The target is a nucleoside deaminase from Burkholderiales, and the sequence used here may be a single domain of it. The site combines helical residues (M86, I89, R90, R114, M115, A118, A119, R122) with loop residues (Q54, V74, V75, T78, D79, P80, T81, H83, C113). All structures and outcomes below come from computation, not experiment.

Target sequence: MRFHIRSLGARRRDCLLAGLSWLPVAGLPADTSLREAMRRAEAQRDEALRAGDQPFGAVVLHGGVIVGAAPSRVVTTTDPTAHAEMEAIRDAALRMRTRDLSGAVLVSTSRPCRMCEAAASRAGISRMVYGESLADAGAPQ

Starting binder, a 75-residue minibinder: MKIETADEFMWEMLDVRNGEQLIELAKRVKESKVPKEDKKDVRDMLEEYLKNPDSENMRKIRKDLKKMLEEIEKS

Co-folded model of the target and the binder:
């Protein structure tokens, strides 16, 4: 649906009385929810499994956008650090060309190990969530 | 070779891709005047590596990883 918005304006709460269903829907950015991020992490886990790796997946969510995503690559690359969480943090740092992931959420199919938690902490990740229940593991230590 | 900043440590930590590189990072941490947190993080990585099941490759480096863990704990 596309139409011109002549919003009623700059009014804070009162302007939203015209917030009826005819506001444009198309083209609005949608924040990725934790459930959506977990489904993306689960897709990474499924990729790891298909590749013969450990069945784990993770994403890094920042500002409502998935900025990093990875499967476990421990077996397929012969790298014990290539946990899904580490690979997702590595992917996010590469994509954003920065190691500062302040305010990001690490979303993993499994509970992050101490190594992955340390990497998340140093990257400034503010919260870790894991498993189908979206268990809140809190800020990394 | 020294680790000069927390930013430098973070990049070195993310760049580790095998046990030999981890041993090198641990040596640099041991030789550097670094925060206790940097030593803790390297120790946690060493412990994670040592959880891997025995294989021919792991047996070759496991002794060196255990030695480095002991040295970090003493420093």
């Amino acid at each position: 649906m596309r139409f011109h918005i002549r919003s009623l304006g700059a009014r804070r709460r009162d302007c939203l009385l015209a917030g009826l269903s005819w506001l444009p829907v198309a083209g609005l950015p949608a924040d990725t929810s934790l459930r959506e991020a977990m489904r993306r992490a689960e897709a990474q886990r499924d990729e790891a499994l298909r590749a013969g790796d450990q069945p784990f997946g993770a994403v890094v969510l920042h500002g409502g956008v998935i900025v990093g995503a990875a499967p476990s690559r421990v077996v397929t690359t012969t790298d014990p650090t290539a946990h899904a969480e580490m690979e997702a943090i590595r992917d996010a740092a590469l994509r954003m060309r920065t190691r500062d992931l302040s305010g990001a959420v690490l979303v993993s199919t499994s509970r992050p190990c101490r190594m992955c938690e340390a990497a998340a902490s140093r990257a400034g990740i503010s919260r870790m969530v894991y498993g189908e229940s979206l268990a809140d593991a809190g800020a990394p230590q | 070779m020294k680790i000069e900043t927390a930013d430098e440590f973070m990049w070195e930590m993310l760049d580790v891709r095998n046990g030999e590189q981890l041993i090198e990072l641990a040596k640099r941490v041991k030789e550097s005047k670094v925060p206790k947190e940097d030593k803790k993080d390297v120790r946690d990585m060493l412990e994670e590596y040592l959880k891997n099941p025995d294989s021919e490759n792991m047996r070759k480096i496991r002794k060196d990883l255990k030695k480095m863990l002991e040295e970090i704990e003493k420093s």

Initially, the binder's first helix lies against target I89, R90, R99 and the stretch from A118 to A123. Its third helix reaches target P80, T81, H83, R114, M115 and R122. Each variant is built on, and compared with, the best design so far, called the reference. Substitutions are always in the binder.

The first variant is L14->M, in helix 1, where the leucine rests against target I89 and R90 and its backbone hydrogen-bonds to R90. Per the model, this substitution probably impairs recognition of the target, and it is not kept. Methionine retains those contacts and also reaches target M86, so the contacts alone do not explain the setback.

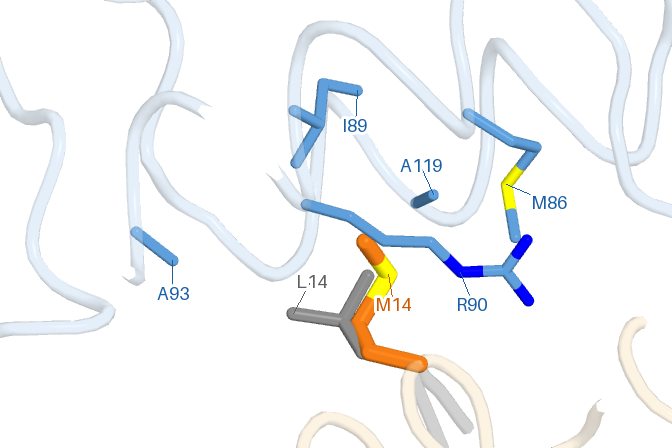
L14->M near target M86, I89 and R90, with the old side chain in gray, the new one in orange and target residues in blue. The close-ups each come from a single predicted structure, whose polar contacts are dashed; the description keeps to bonds found in a majority of the models.

D38->F, in helix 3, replaces an aspartate that forms a salt bridge with target R122. Predicted binding is greatly improved, and this variant becomes the reference. F38 makes no lasting contact with the target, but the pose shifts. Binder D7 now pairs with R122, binder F9 leaves it, and binder M10 moves from target R99 and A123 onto M115 and A118. The benefit probably comes from this reseating of helix 1.

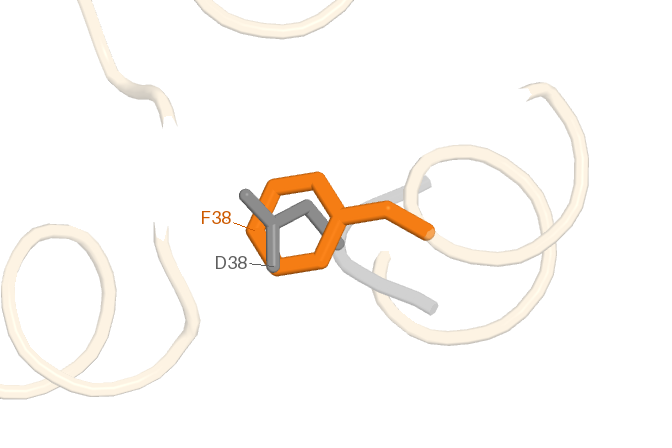
D38->F, with the old binder overlaid on the new pose and no target residue near enough to show.

K39->Y and D41->L change two helix 3 residues, neither in steady contact with the target in the reference. This variant is predicted to be a weaker binder and is dropped. Y39 makes no stable contact, while L41 settles against target A118, A119 and R122. The pose shifts, sending binder M10 back toward R99 and A123 and binder D7 from R122 to R99. Leucine may be competing with M10 for the same surface, though the two substitutions cannot be separated.

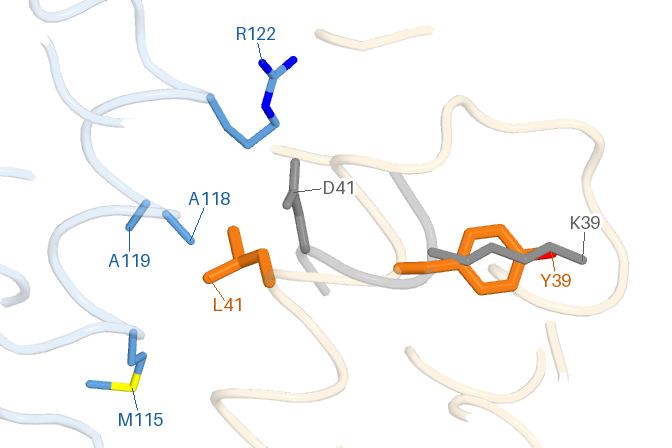
D41->L and K39->Y, with the old binder overlaid on the new pose, and target M115, A118, A119 and R122.

The next variant pairs D41->L with V16->A. D41 has no steady partner, and V16, in the loop after helix 1, hydrogen-bonds through its backbone to target R90. The prediction is a much looser binder, so the reference stands. No reliable pose emerges, leaving no new contacts to interpret and no way to apportion the loss from this variant alone.

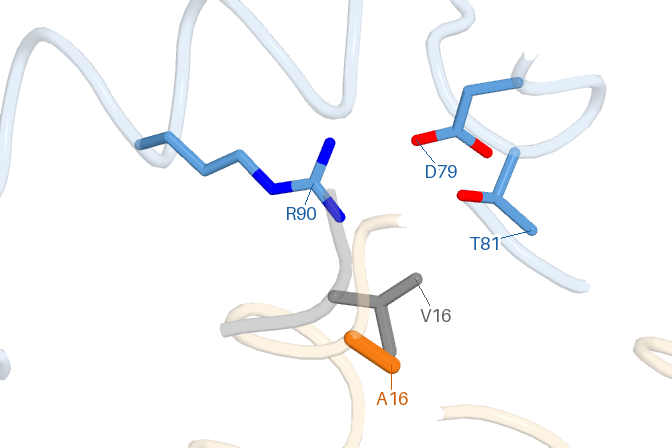
V16->A near target D79, T81 and R90.

M10->V and R17->K come together. Binder M10 lies across target M115, A118, A119 and R122, and loop residue R17 sits near the like-charged target R90. The model suggests severely impaired recognition, and both are discarded. V10 touches only R122, K17 just grazes target D79, and binder N52 loses its contacts with target V74 and P80. Valine is probably too short to cover methionine's patch, but the lysine may contribute too.

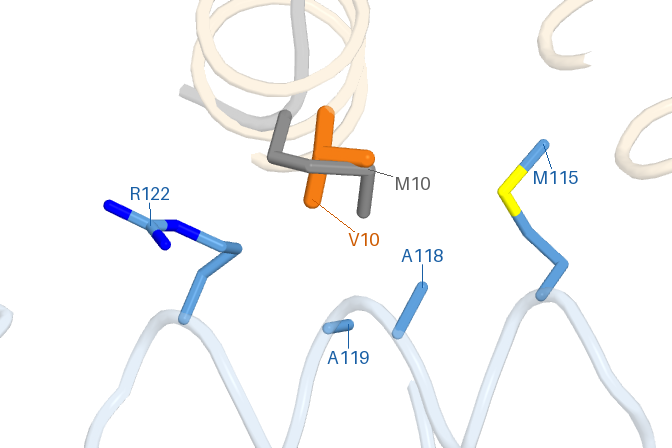
M10->V beside target M115, A118, A119 and R122.

D7->E and D44->P alter the helix 1 aspartate paired with target R122 and a helix 3 aspartate that only brushes target R114. In predicted binding, the variant is badly impaired and is rejected. The model cannot place it with confidence. Proline within a helix removes a backbone hydrogen bond and makes a plausible culprit, although the longer acid at position 7 is not tested separately.

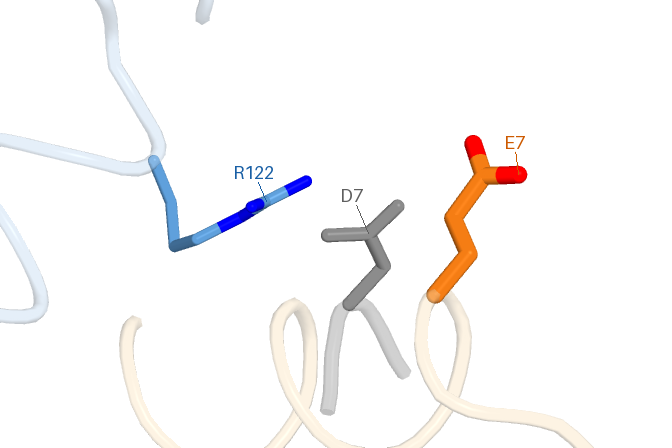
D7->E near target R122, with the variant overlaid on the reference pose.

V16->A is now tried alone, at the loop residue whose backbone bonds to target R90. It is expected to be a far weaker binder than the reference and is not adopted. The hydrogen bond survives, yet the pose shifts: binder M10 slides from M115 and A118 to R99 and A123, and binder D7 loses R122. Valine's branched side chain may help hold the loop, and with it helix 1, in position. This substitution could also account for the loss seen when it is paired with D41->L.

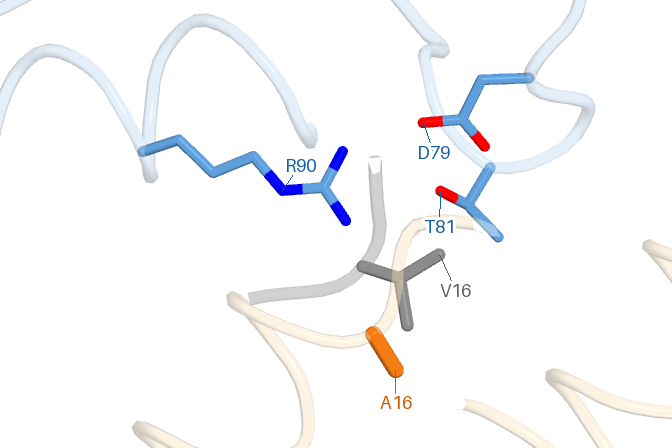
V16->A on its own, near target D79, T81 and R90.

L46->W and N52->S change a helix 3 leucine at the edge of target M115 and the asparagine in the following loop. N52 touches target V74 and hydrogen-bonds to H83 and the backbone of P80. Binding comes out as likely much looser, and the reference is unchanged. There is no dependable pose. Serine may be too short for those hydrogen bonds, tryptophan may be too large for its space, or both.

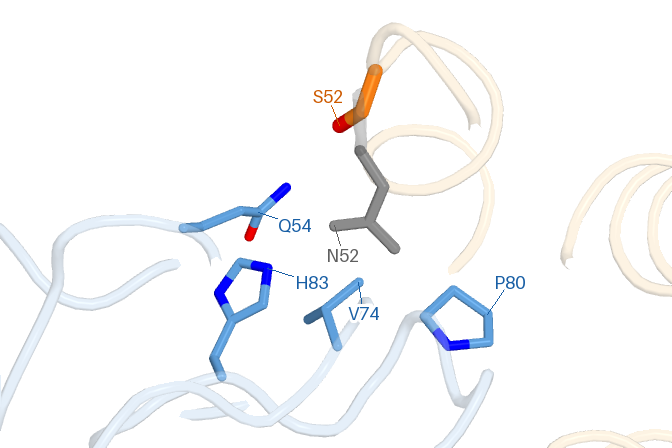
N52->S near target Q54, V74, P80 and H83.

W11->M and L14->M both lie in helix 1, where W11 leans on target R99 and the L14 backbone bonds to target R90. Per the model, the pair probably enhances recognition considerably, and this variant becomes the reference, carrying D38->F with it. M11 contacts target R122, while M14 touches M86 and keeps the R90 bond. Binder V16 gains a backbone hydrogen bond to target T81, and binder D41 and D44 form salt bridges with R114, although binder L22 loses T81.

Flexible methionines may let the helix settle more closely into the site. L14->M alone is unfavorable in the starting design and W11->M is never tested alone, so the credit belongs to the pair in this background.

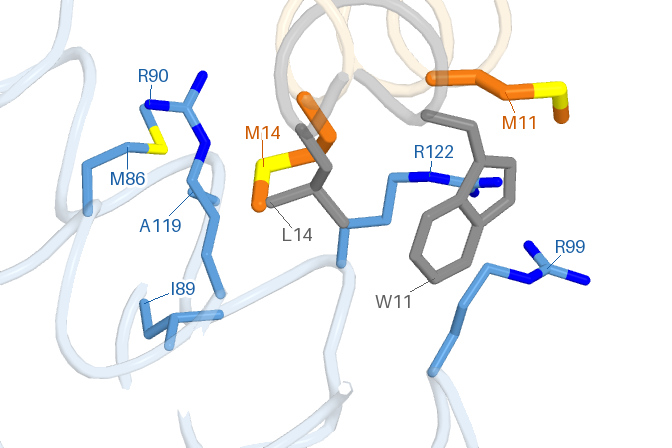
W11->M and L14->M among target M86, I89, R90, R99, A119 and R122.

R17->L and S55->E change two loop residues. Binder R17 lies against target R90 despite their shared charge, and S55 makes only glancing contact with target V75. Modelled binding is sharply impaired, so neither is retained. No trustworthy pose is found. Removing an apparent charge repulsion brings no benefit in this combination, though either substitution could be responsible.

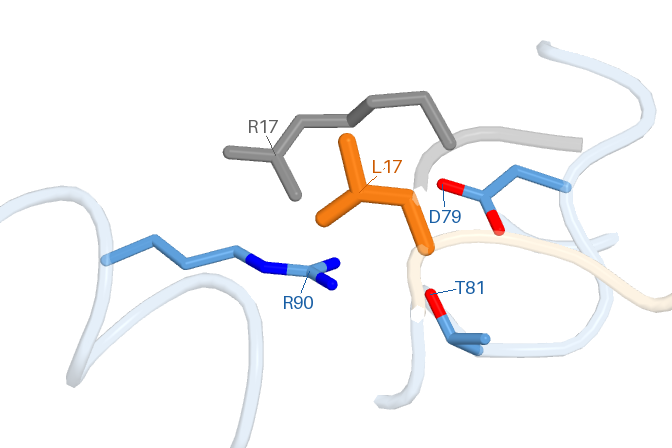
R17->L near target D79, T81 and R90, with the variant overlaid on the reference pose.

P53->S replaces a loop proline that rests on target Q54 and V75. This variant is predicted to bind much more weakly than the reference and is set aside. Its placement on the target is uncertain. Proline offers both a nonpolar ring and a restrained backbone, so serine may give up the contact and loosen the loop that presents binder N52.

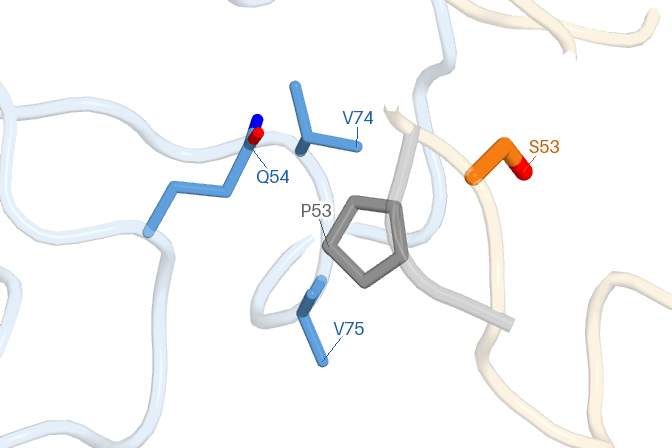
P53->S near target Q54, V74 and V75, with the variant overlaid on the reference pose.

M10->F and M58->Y put aromatic rings in place of two methionines. Binder M10 covers target M115, A118, A119 and R122, and M58, in helix 4, covers target V74, T78 and P80. The computed outcome is a far looser binder, which is not carried forward. In a shifted pose, F10 lies against target I89, A93, R99, R122 and A123, and Y58 keeps only P80. Binder F9 loses M115, and binder M13 loses T81 and its bond to R90. The rigid rings probably fit these surfaces less well than methionine, but their separate effects are unknown.

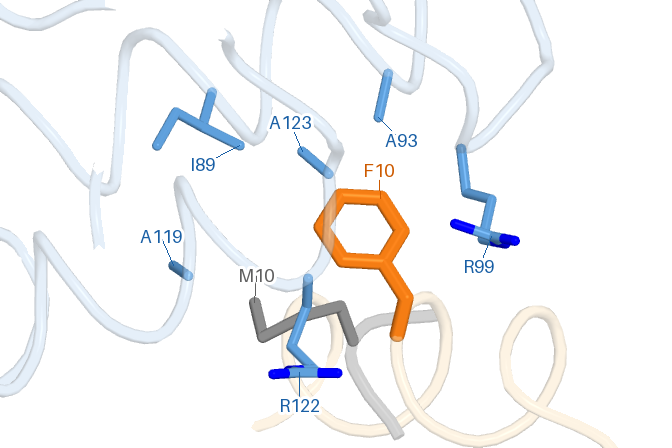
M10->F, with the old binder overlaid on the new pose, and target I89, A93, R99, A119, R122 and A123.

G19->F adds a large side chain in helix 2, where glycine lightly contacts target T78 and P80. According to the model, recognition probably suffers greatly, and the reference stays. F19 finds no steady partner, and the pose moves so that binder F9 and M10 leave M115, with M10 again turning to R99 and A123. There may simply be no room for a ring this close to the target loop.

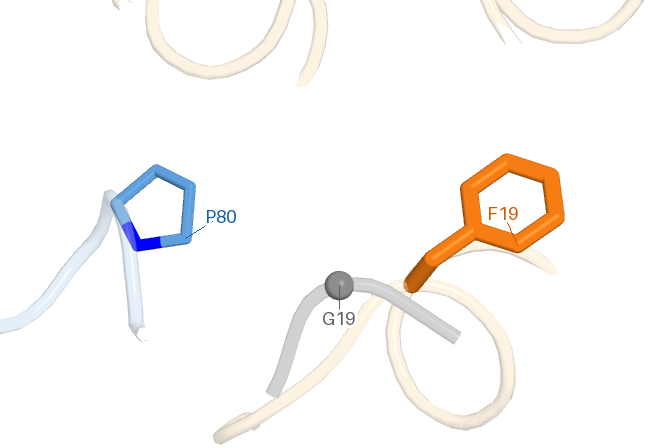
G19->F near target P80.

R17->Y alone changes the loop arginine that lies alongside target R90. Predicted binding is much poorer, and the substitution is dropped. The model gives no convincing pose. This isolates position 17 and suggests that arginine contributes something despite the neighboring positive charge. It may stack against R90 or benefit from target D79 and E87, with which it forms salt bridges in the starting design.

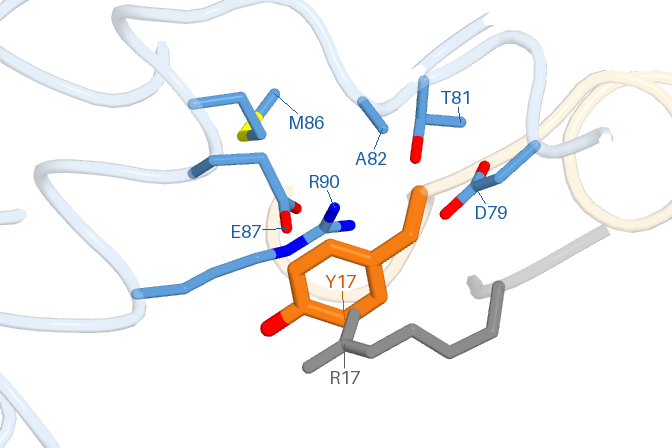
R17->Y near target D79, E87 and R90, with the variant overlaid on the reference pose.

M14->E puts an acid in helix 1 where methionine touches target M86 and bonds through its backbone to R90. The variant is expected to be a much weaker binder and is rejected. It has no well-defined pose. Although target arginines are nearby, the side chain faces a largely nonpolar patch, where burying a carboxylate is probably costly.

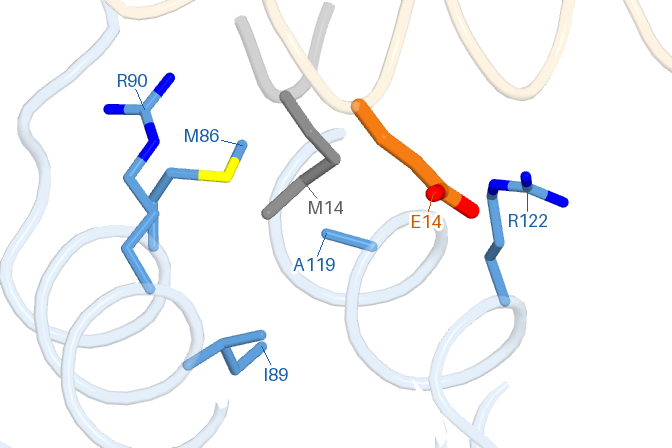
M14->E near target M86, I89, R90, A119 and R122, with the variant overlaid on the reference pose.

R17->Q and D44->L replace the arginine beside target R90 and the aspartate now paired with target R114. The model points to far looser binding, and neither is kept. A reliable pose is again missing. Leucine cannot form the salt bridge, and glutamine lacks arginine's charge and reach, so both may contribute.

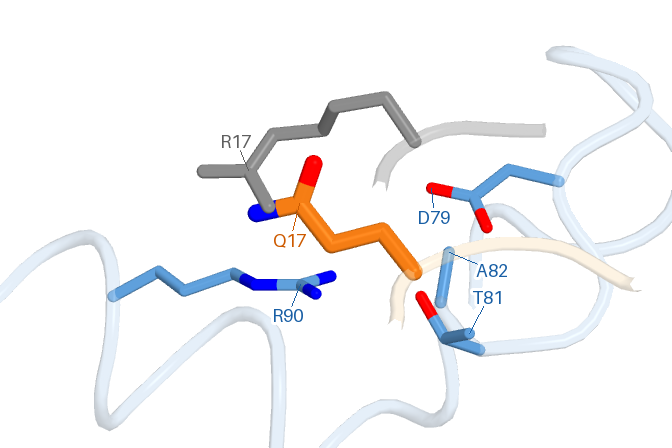
R17->Q near target D79, T81 and R90, with the variant overlaid on the reference pose.

F9->A trims a helix 1 phenylalanine that sits against target M115. Per the model, this probably impairs recognition severely, and the phenylalanine stays. The variant cannot be confidently positioned. The ring likely helps enclose M115 and may also support the binder's own core.

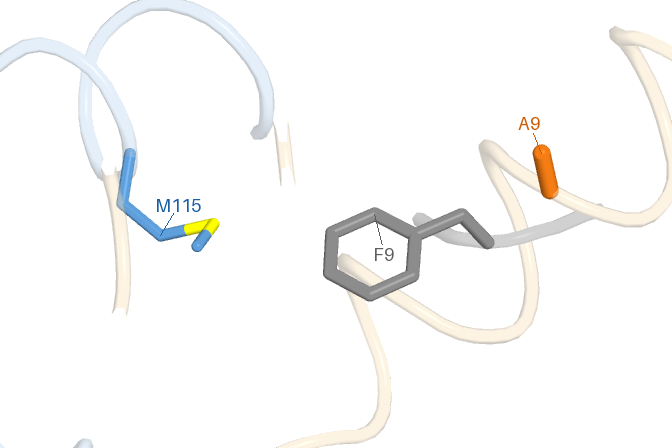
F9->A near target M115, with the variant overlaid on the reference pose.

The best design overall carries W11->M, L14->M and D38->F. It is predicted to bind far better than the starting design, with a confidently modelled interface.

Final binder: MKIETADEFMMEMMDVRNGEQLIELAKRVKESKVPKEFKKDVRDMLEEYLKNPDSENMRKIRKDLKKMLEEIEKS

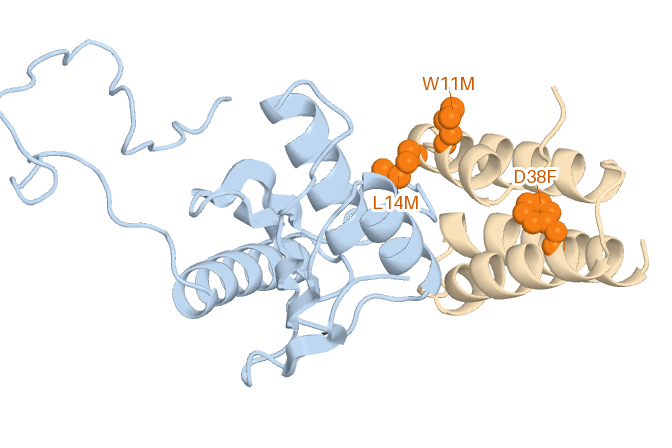
The final complex, with the target in pale blue, the binder in pale orange and the side chains that differ from the start as orange spheres.

For this target, the predictions favor nonpolar cover around target M115, supplied by binder F9, M10, M13, M45, L46 and Y49. Methionine is favored at binder position 10, spanning target M115, A118, A119 and R122, and jointly at 11 and 14, facing R122 and M86. Position 38 does better with phenylalanine than aspartate, apparently through its effect on the pose.

Around this center, the preferred design holds target R90 with the backbones of binder 13, 14 and 16, keeps valine at 16 and arginine at 17, and offers target R114 acids at 41 and 44. The target loops are met by glycine at 19, a hydrogen-bonding asparagine at 52, proline at 53 and methionine at 58, though the evidence for 41, 44, 52 and 58 comes only from paired substitutions.

The predictions argue against shrinking binder F9 or V16, putting an acid at 14 or bulk at 19, replacing P53 with serine, and swapping out R17 merely because it sits near a like charge. They also disfavor variants that draw position 10 away from target M115 toward R99 and A123, even when new contacts form there.